# Shaping a nanobody against a helical face of MntA

A glutamate stood out on a helix of MntA, a protein adenylyltransferase from Shewanella oneidensis, offering its negative charge beside a stretch of hydrophobic side chains. Our starting nanobody lay across both.

The target was: MQQLNENKIIKLLRDNIPKLQLIYLFGSYSQGTQHRNSDIDIAVLAADTLDNIARWELAQKLASALDSDVDLVDLRSASTVLCQQVVTQGKQLWGTQQDDELFAVKTISMYQHLQAERQAIIDDVMANTAAKAHRGESL

The starting binder was: QLQLVESGGGLVQAGGSMRLSCAASGSDSTYWMGWHRQAPGKQRELVAAIRYGLTYFDDSVKGRFTISRDNTKNTVYLQMNSLKVEDTAVYYCARASRGGGYFDYWGQGTQVTVSS

The two are predicted to dock like this:
Amino acid sequence: MQQLNENKIIKLLRDNIPKLQLIYLFGSYSQGTQHRNSDIDIAVLAADTLDNIARWELAQKLASALDSDVDLVDLRSASTVLCQQVVTQGKQLWGTQQDDELFAVKTISMYQHLQAERQAIIDDVMANTAAKAHRGESL
Amino acid sequence: QLQLVESGGGLVQAGGSMRLSCAASGSDSTYWMGWHRQAPGKQRELVAAIRYGLTYFDDSVKGRFTISRDNTKNTVYLQMNSLKVEDTAVYYCARASRGGGYFDYWGQGTQVTVSS
Repeated sequence: MQQLNENKIIKLLRDNIPKLQLIYLFGSYSQGTQHRNSDIDIAVLAADTLDNIARWELAQKLASALDSDVDLVDLRSASTVLCQQVVTQGKQLWGTQQDDELFAVKTISMYQHLQAERQAIIDDVMANTAAKAHRGESL
Repeated sequence: QLQLVESGGGLVQAGGSMRLSCAASGSDSTYWMGWHRQAPGKQRELVAAIRYGLTYFDDSVKGRFTISRDNTKNTVYLQMNSLKVEDTAVYYCARASRGGGYFDYWGQGTQVTVSS
């Protein structure tokens, strides 16, 4: 049985990402629901956005070192939905409490605004669907 | 039974100062207490927040606003200095927990108007 080597993840990321602030594990490995084909989902926050090619190369380094597929996410450019998943369901591997808490509170606020916008759209769809079903029930 | 009650809003000239208060009975320092603002036609945005001694500020207000908490009064204060017309908005006090993943309690809001 193979446990995830978190120290290797932390060292490799710290050695290769300047001004790194946070490392999270998320997805199935953070929740213990992984199976043999699960990707290892890793998220990072640094002072600057990572170059996409450098991020891909680093993910390949991690995959080789961990003998598993790795998805490496840059939280500075990730979607609000993904950031919310990371801060509410993920496991912090590295970083200060201050950096973690500040990132989390901003993410939670942004996510809640996004969900309010989506709820307004969903409510419009539901009202239109109900009106159509009511008019069209005999059609 | 958590209630959040804002006070201190009003009209102020650009360059002036204003202090908002949020009475937060039933909340303690283990929660994020934050101030959001919403200008007409704009999205609501988190302006400042406090949890224990940790403080968050949006870049647009950093260096001009400060936030503090008086736990004996269960009150959070937003001190707004060097106010700009762009700071005109309704300001809402709100609470969040990390595990909850959202701001679950909101005040009614207080209007801040900055005139030139």

Every complex here was modelled, and every outcome predicted from those models rather than measured.

That glutamate, target Glu101, met binder Trp32, Arg51 and Arg98, while binder Leu46, Tyr56 and Phe103 covered the helix farther along. Each mutant was compared with its parent, the best design up to that point.

## Phe103Trp

We begin in CDR3, where Phe103Trp left the modelled interface about as good as before. Phenylalanine had rested against target Ile108 and Ser109. Tryptophan also reached Val105 and Gln112 and hydrogen-bonded to Ser109, but the extra contact brought no clear benefit, and the parent stayed.

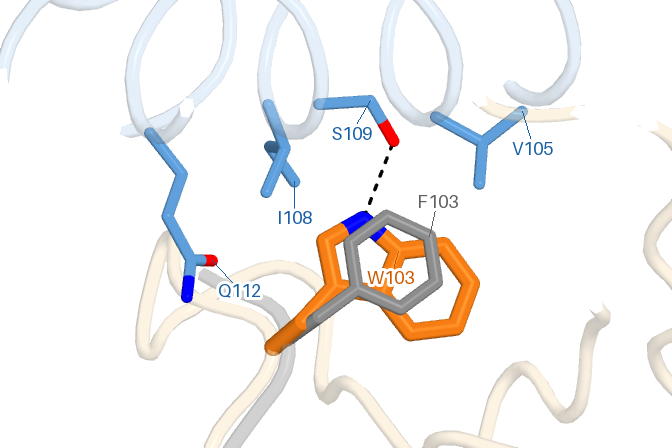
Phe103Trp, with the old side chain gray, the new one orange, and target Val105, Ile108, Ser109 and Gln112 blue. In every panel, a dashed line is a polar contact in that particular model; the text counts only contacts that most of the models share.

## Arg98Ile

Arg98Ile, in the same loop, was expected to hurt. Arginine had formed salt bridges with target Asp100 and Glu101 and a hydrogen bond to the Val87 backbone. Isoleucine offered only packing against target Ala104 and Val105, probably a poor exchange for that polar anchoring.

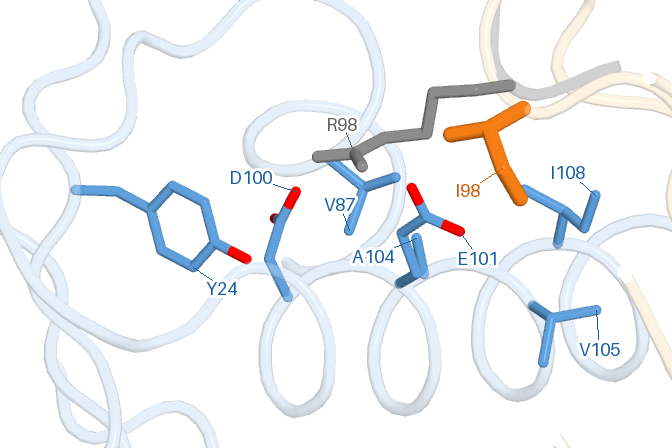
Arg98Ile among target Val87, Asp100, Glu101, Ala104 and Val105.

## Leu54Ala

With Leu54Ala in CDR2, the modelled interface improved. Alanine touched target Gln98 and Glu101 just as leucine had, and the backbone of binder Thr55 gained a hydrogen bond to that glutamine. Perhaps the smaller side chain let the loop settle closer. This mutant became the parent.

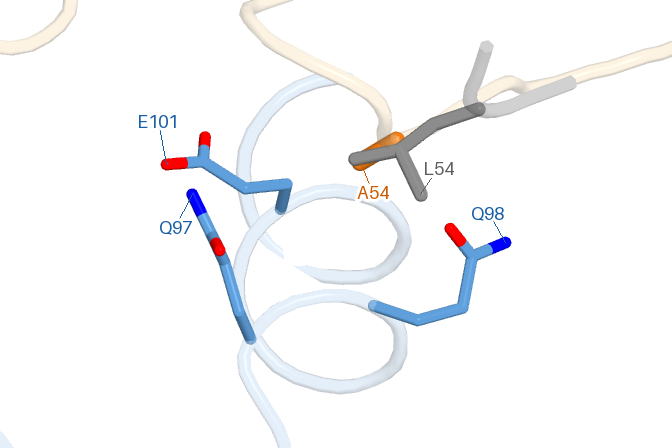
Leu54Ala beside target Gln97, Gln98 and Glu101.

## Gly99Tyr

The CDR3 swap Gly99Tyr made the modelled interface deteriorate. Glycine had grazed target Thr88, whereas tyrosine found no steady partner, and binder Arg98 lost its salt bridge to target Glu101. The ring may have disturbed the loop in this pose.

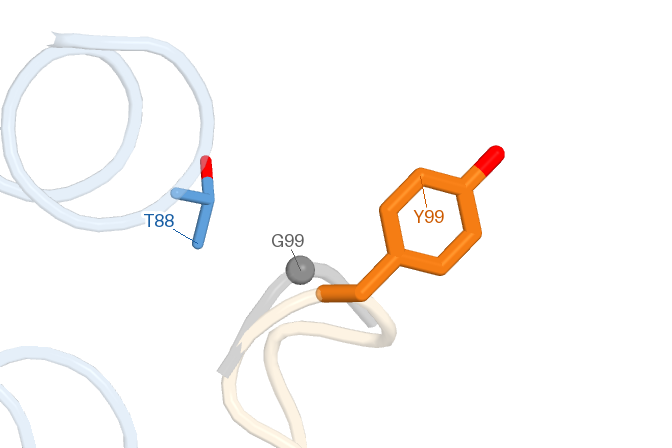
Gly99Tyr with target Thr88.

## Ala49Ser/Arg51Asn/Gly99Tyr

Together, Ala49Ser/Arg51Asn/Gly99Tyr were expected to hurt. Binder positions 49 and 99 still only brushed target Val105 and Thr88, respectively, while Asn51 in CDR2 replaced the salt bridge to target Glu101 with a hydrogen bond. Binder Thr55 also lost its backbone bond. Gly99Tyr was a plausible culprit, given its result alone.

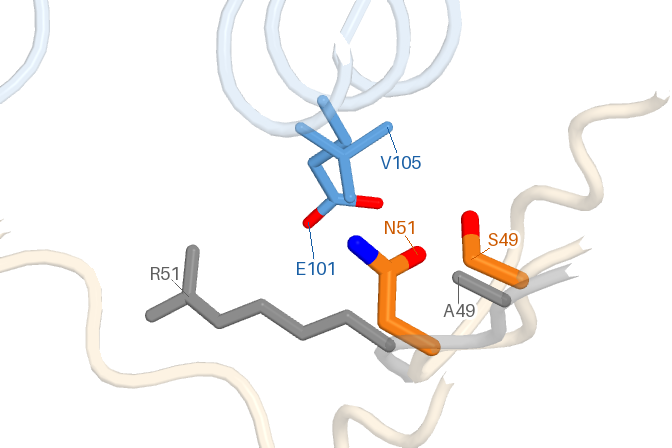
Arg51Asn and Ala49Ser with target Glu101 and Val105.

## Arg51Asn

Arg51Asn by itself made little predicted difference, so the parent stayed. Again a hydrogen bond replaced the salt bridge to target Glu101, and binder Tyr52 now bonded to that glutamate too. A positive charge at position 51 therefore seemed dispensable.

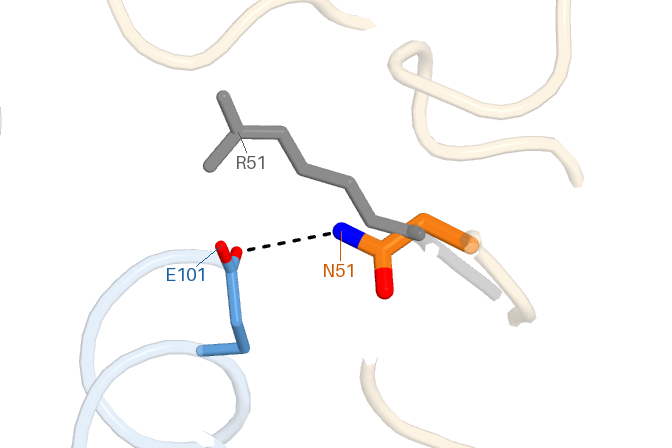
Arg51Asn next to target Glu101.

## Thr55Phe

The modelled interface held level with Thr55Phe, and this CDR2 swap was set aside. Both residues hydrogen-bonded to target Gln98 through their backbone, which probably explained why such different side chains served equally well.

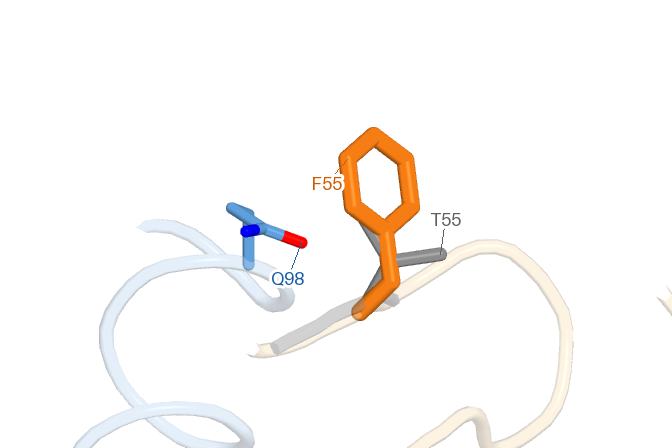
Thr55Phe alongside target Gln98.

## Tyr56Asp/Gly99Tyr

Tyr56Asp/Gly99Tyr was expected to hurt badly. In CDR2, Tyr56 had covered target Leu102, Val105 and Lys106. The mutant could not be placed reliably on the target, leaving no new contacts to interpret. Losing that aromatic cover may have compounded the cost of Tyr99 in this parent.

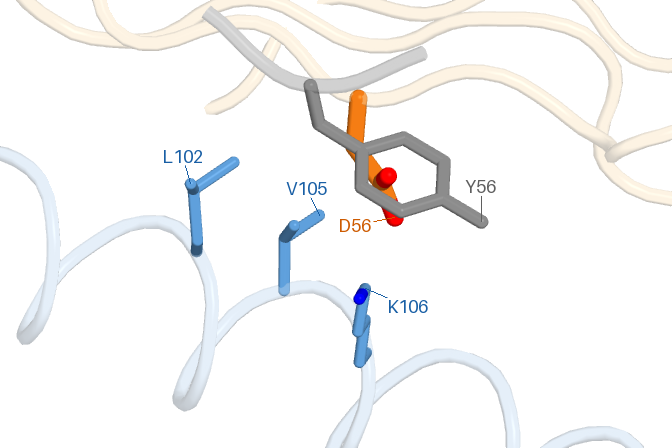
Tyr56Asp with target Leu102, Val105 and Lys106.

## Arg51Leu/Tyr56Asp/Gly100Ser

With Arg51Leu/Tyr56Asp/Gly100Ser, the modelled interface improved, giving us a new parent in a shifted pose. Leu51 gave up the salt bridge to target Glu101 and lay against hydrophobic Ala104 and Val105. Asp56 kept contact with target Val105 and Lys106, adding a salt bridge to that lysine and a hydrogen bond to Ser109. Ser100 in CDR3, like the glycine before it, had no lasting partner.

So the same aspartate appeared in both a large loss and a gain. The new pose plausibly suited leucine and aspartate together, though no single swap could take the credit.

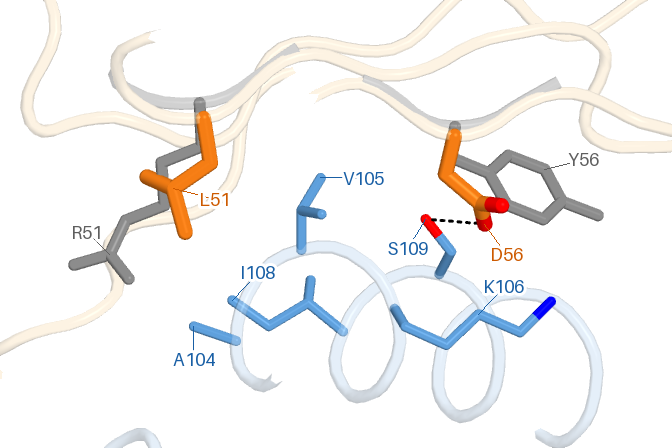
Tyr56Asp and Arg51Leu near target Ala104, Val105, Lys106 and Ser109, with the old binder laid onto the new pose.

## Leu51Ile/Gly99Arg/Tyr102His

Leu51Ile/Gly99Arg/Tyr102His caused the modelled interface to deteriorate slightly. The pose moved again, and Ile51 met target Glu101, Leu102 and Val105, leaving Ala104. In CDR3, Arg99 found no stable contact, and His102 merely skimmed target Ile108 and Gln112, where tyrosine had leaned on Tyr111. Any of these changes could have contributed.

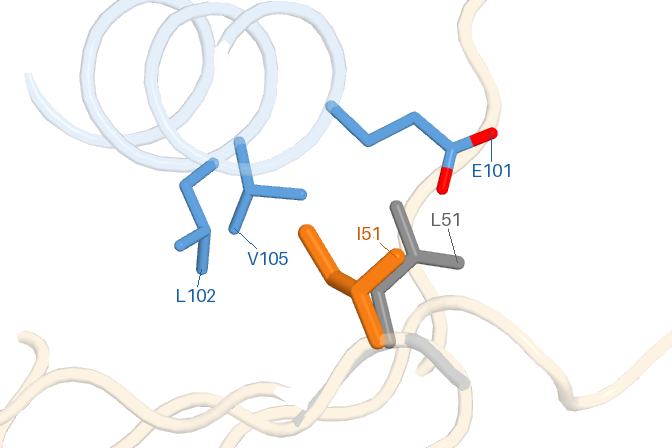
Leu51Ile near target Glu101, Leu102 and Val105, with the old binder superimposed on the new pose.

## Arg98Tyr

Arg98Tyr was expected to hurt. Tyrosine preserved the hydrogen bond to the target Val87 backbone and packed against Thr88 and Ile108, but lost the salt bridge to target Asp100. Both uncharged replacements had now fared worse, suggesting that the charge mattered.

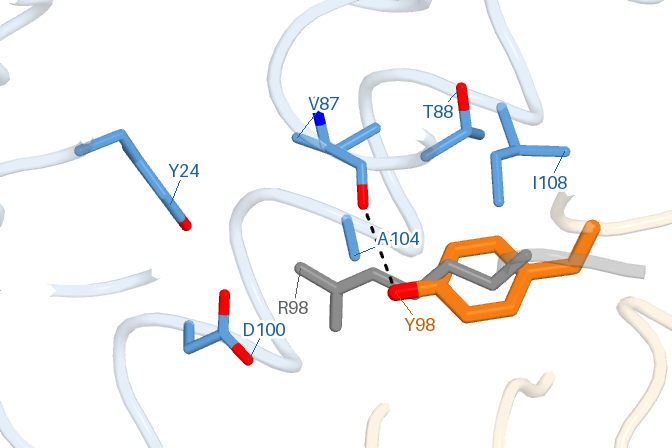
Arg98Tyr among target Val87, Thr88, Asp100, Ala104 and Ile108.

## Tyr102Phe

Tyr102Phe was predicted to be neutral and was not kept. Either ring rested on target Tyr111, so the hydroxyl apparently contributed little.

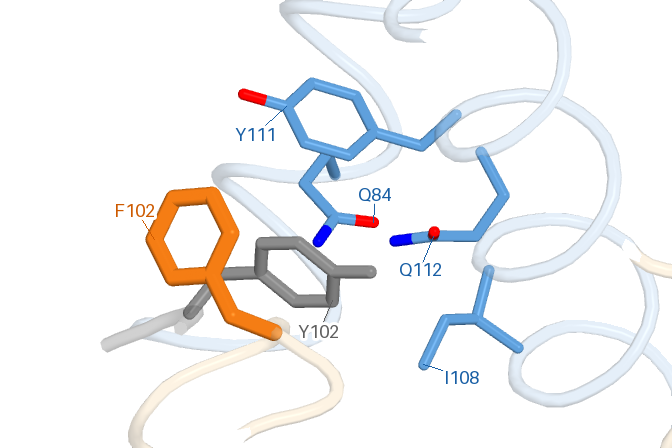
Tyr102Phe with target Gln84, Ile108, Tyr111 and Gln112.

## Gly99Tyr

On the current parent, Gly99Tyr was expected to help slightly, and it was carried forward. Tyrosine now packed against target Thr88, which glycine had hardly reached. Recall that this swap had been unfavorable earlier; the shifted pose may have given the ring somewhere to sit.

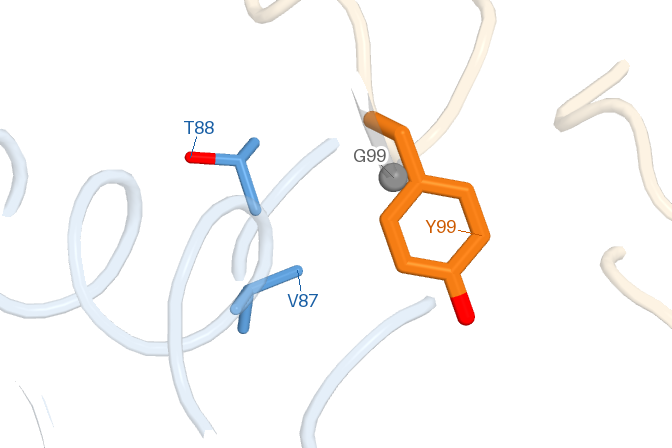
Gly99Tyr beside target Val87 and Thr88.

## Leu51Tyr

The modelled interface improved a little with Leu51Tyr, making it the next parent. Tyrosine retained leucine's contacts with target Ala104 and Val105 and extended to Glu101, a broader footprint that may have accounted for the small gain.

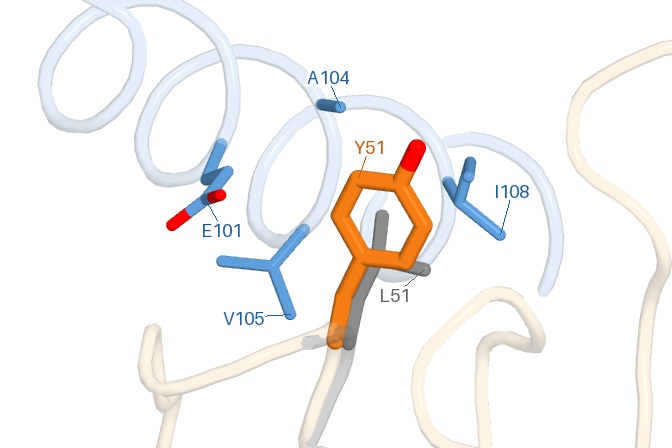
Leu51Tyr with target Glu101, Ala104, Val105 and Ile108.

## Trp32Ile/Tyr51Leu

Trp32Ile/Tyr51Leu was expected to help, and both swaps were kept. In CDR1, tryptophan had spanned target Val105, Ile108, Ser109 and Gln112, hydrogen-bonding to the serine; isoleucine touched only Ile108. The restored Leu51 kept target Glu101 and Val105 but lost Ala104, and the backbone of binder framework residue Leu46 gained a hydrogen bond to target His113. Less bulk may have let the framework approach, but the contacts did not fully explain the gain.

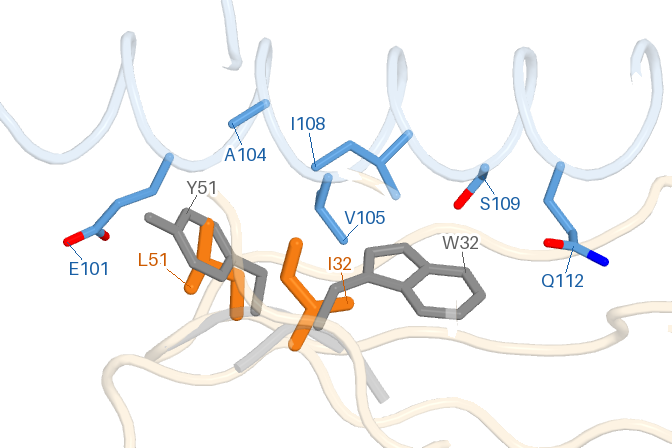
Trp32Ile/Tyr51Leu with target Glu101, Ala104, Val105, Ile108, Ser109 and Gln112.

## Trp32Ile/Arg51Leu/Leu54Ala/Tyr56Asp/Gly99Tyr/Gly100Ser

That last mutant was the best overall, with a confidently modelled interface predicted to be far better than the starting one.

Its sequence was: QLQLVESGGGLVQAGGSMRLSCAASGSDSTYIMGWHRQAPGKQRELVAAILYGATDFDDSVKGRFTISRDNTKNTVYLQMNSLKVEDTAVYYCARASRYSGYFDYWGQGTQVTVSS

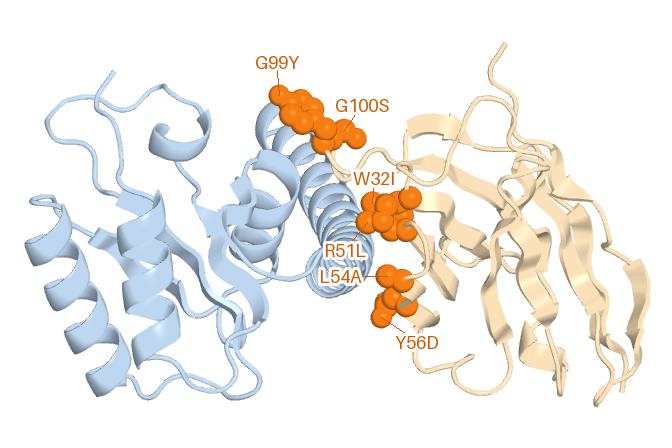
The final complex, with the target pale blue, the binder pale orange, and side chains that differ from the start as orange spheres.

So what did this target want? The predictions favored arginine at binder position 98, paired with target Asp100 and the Val87 backbone. In the final pose they favored aspartate at 56, facing target Lys106 and Ser109, together with leucine or tyrosine at 51 over target Val105. They also favored a small residue at 54 and, alongside Leu51, isoleucine at 32 against target Ile108. Backbone bonds from binder Gly101 to target Gln84 and from binder Leu46 to target His113 supported that arrangement.

The predictions argued against removing the charge at 98 or pairing Asp56 with Tyr99 without the accompanying swaps, and larger side chains at 55 or 103 earned nothing. Tyrosine at 99 was favored only after the pose had shifted, so each swap had to be judged in the parent that carried it.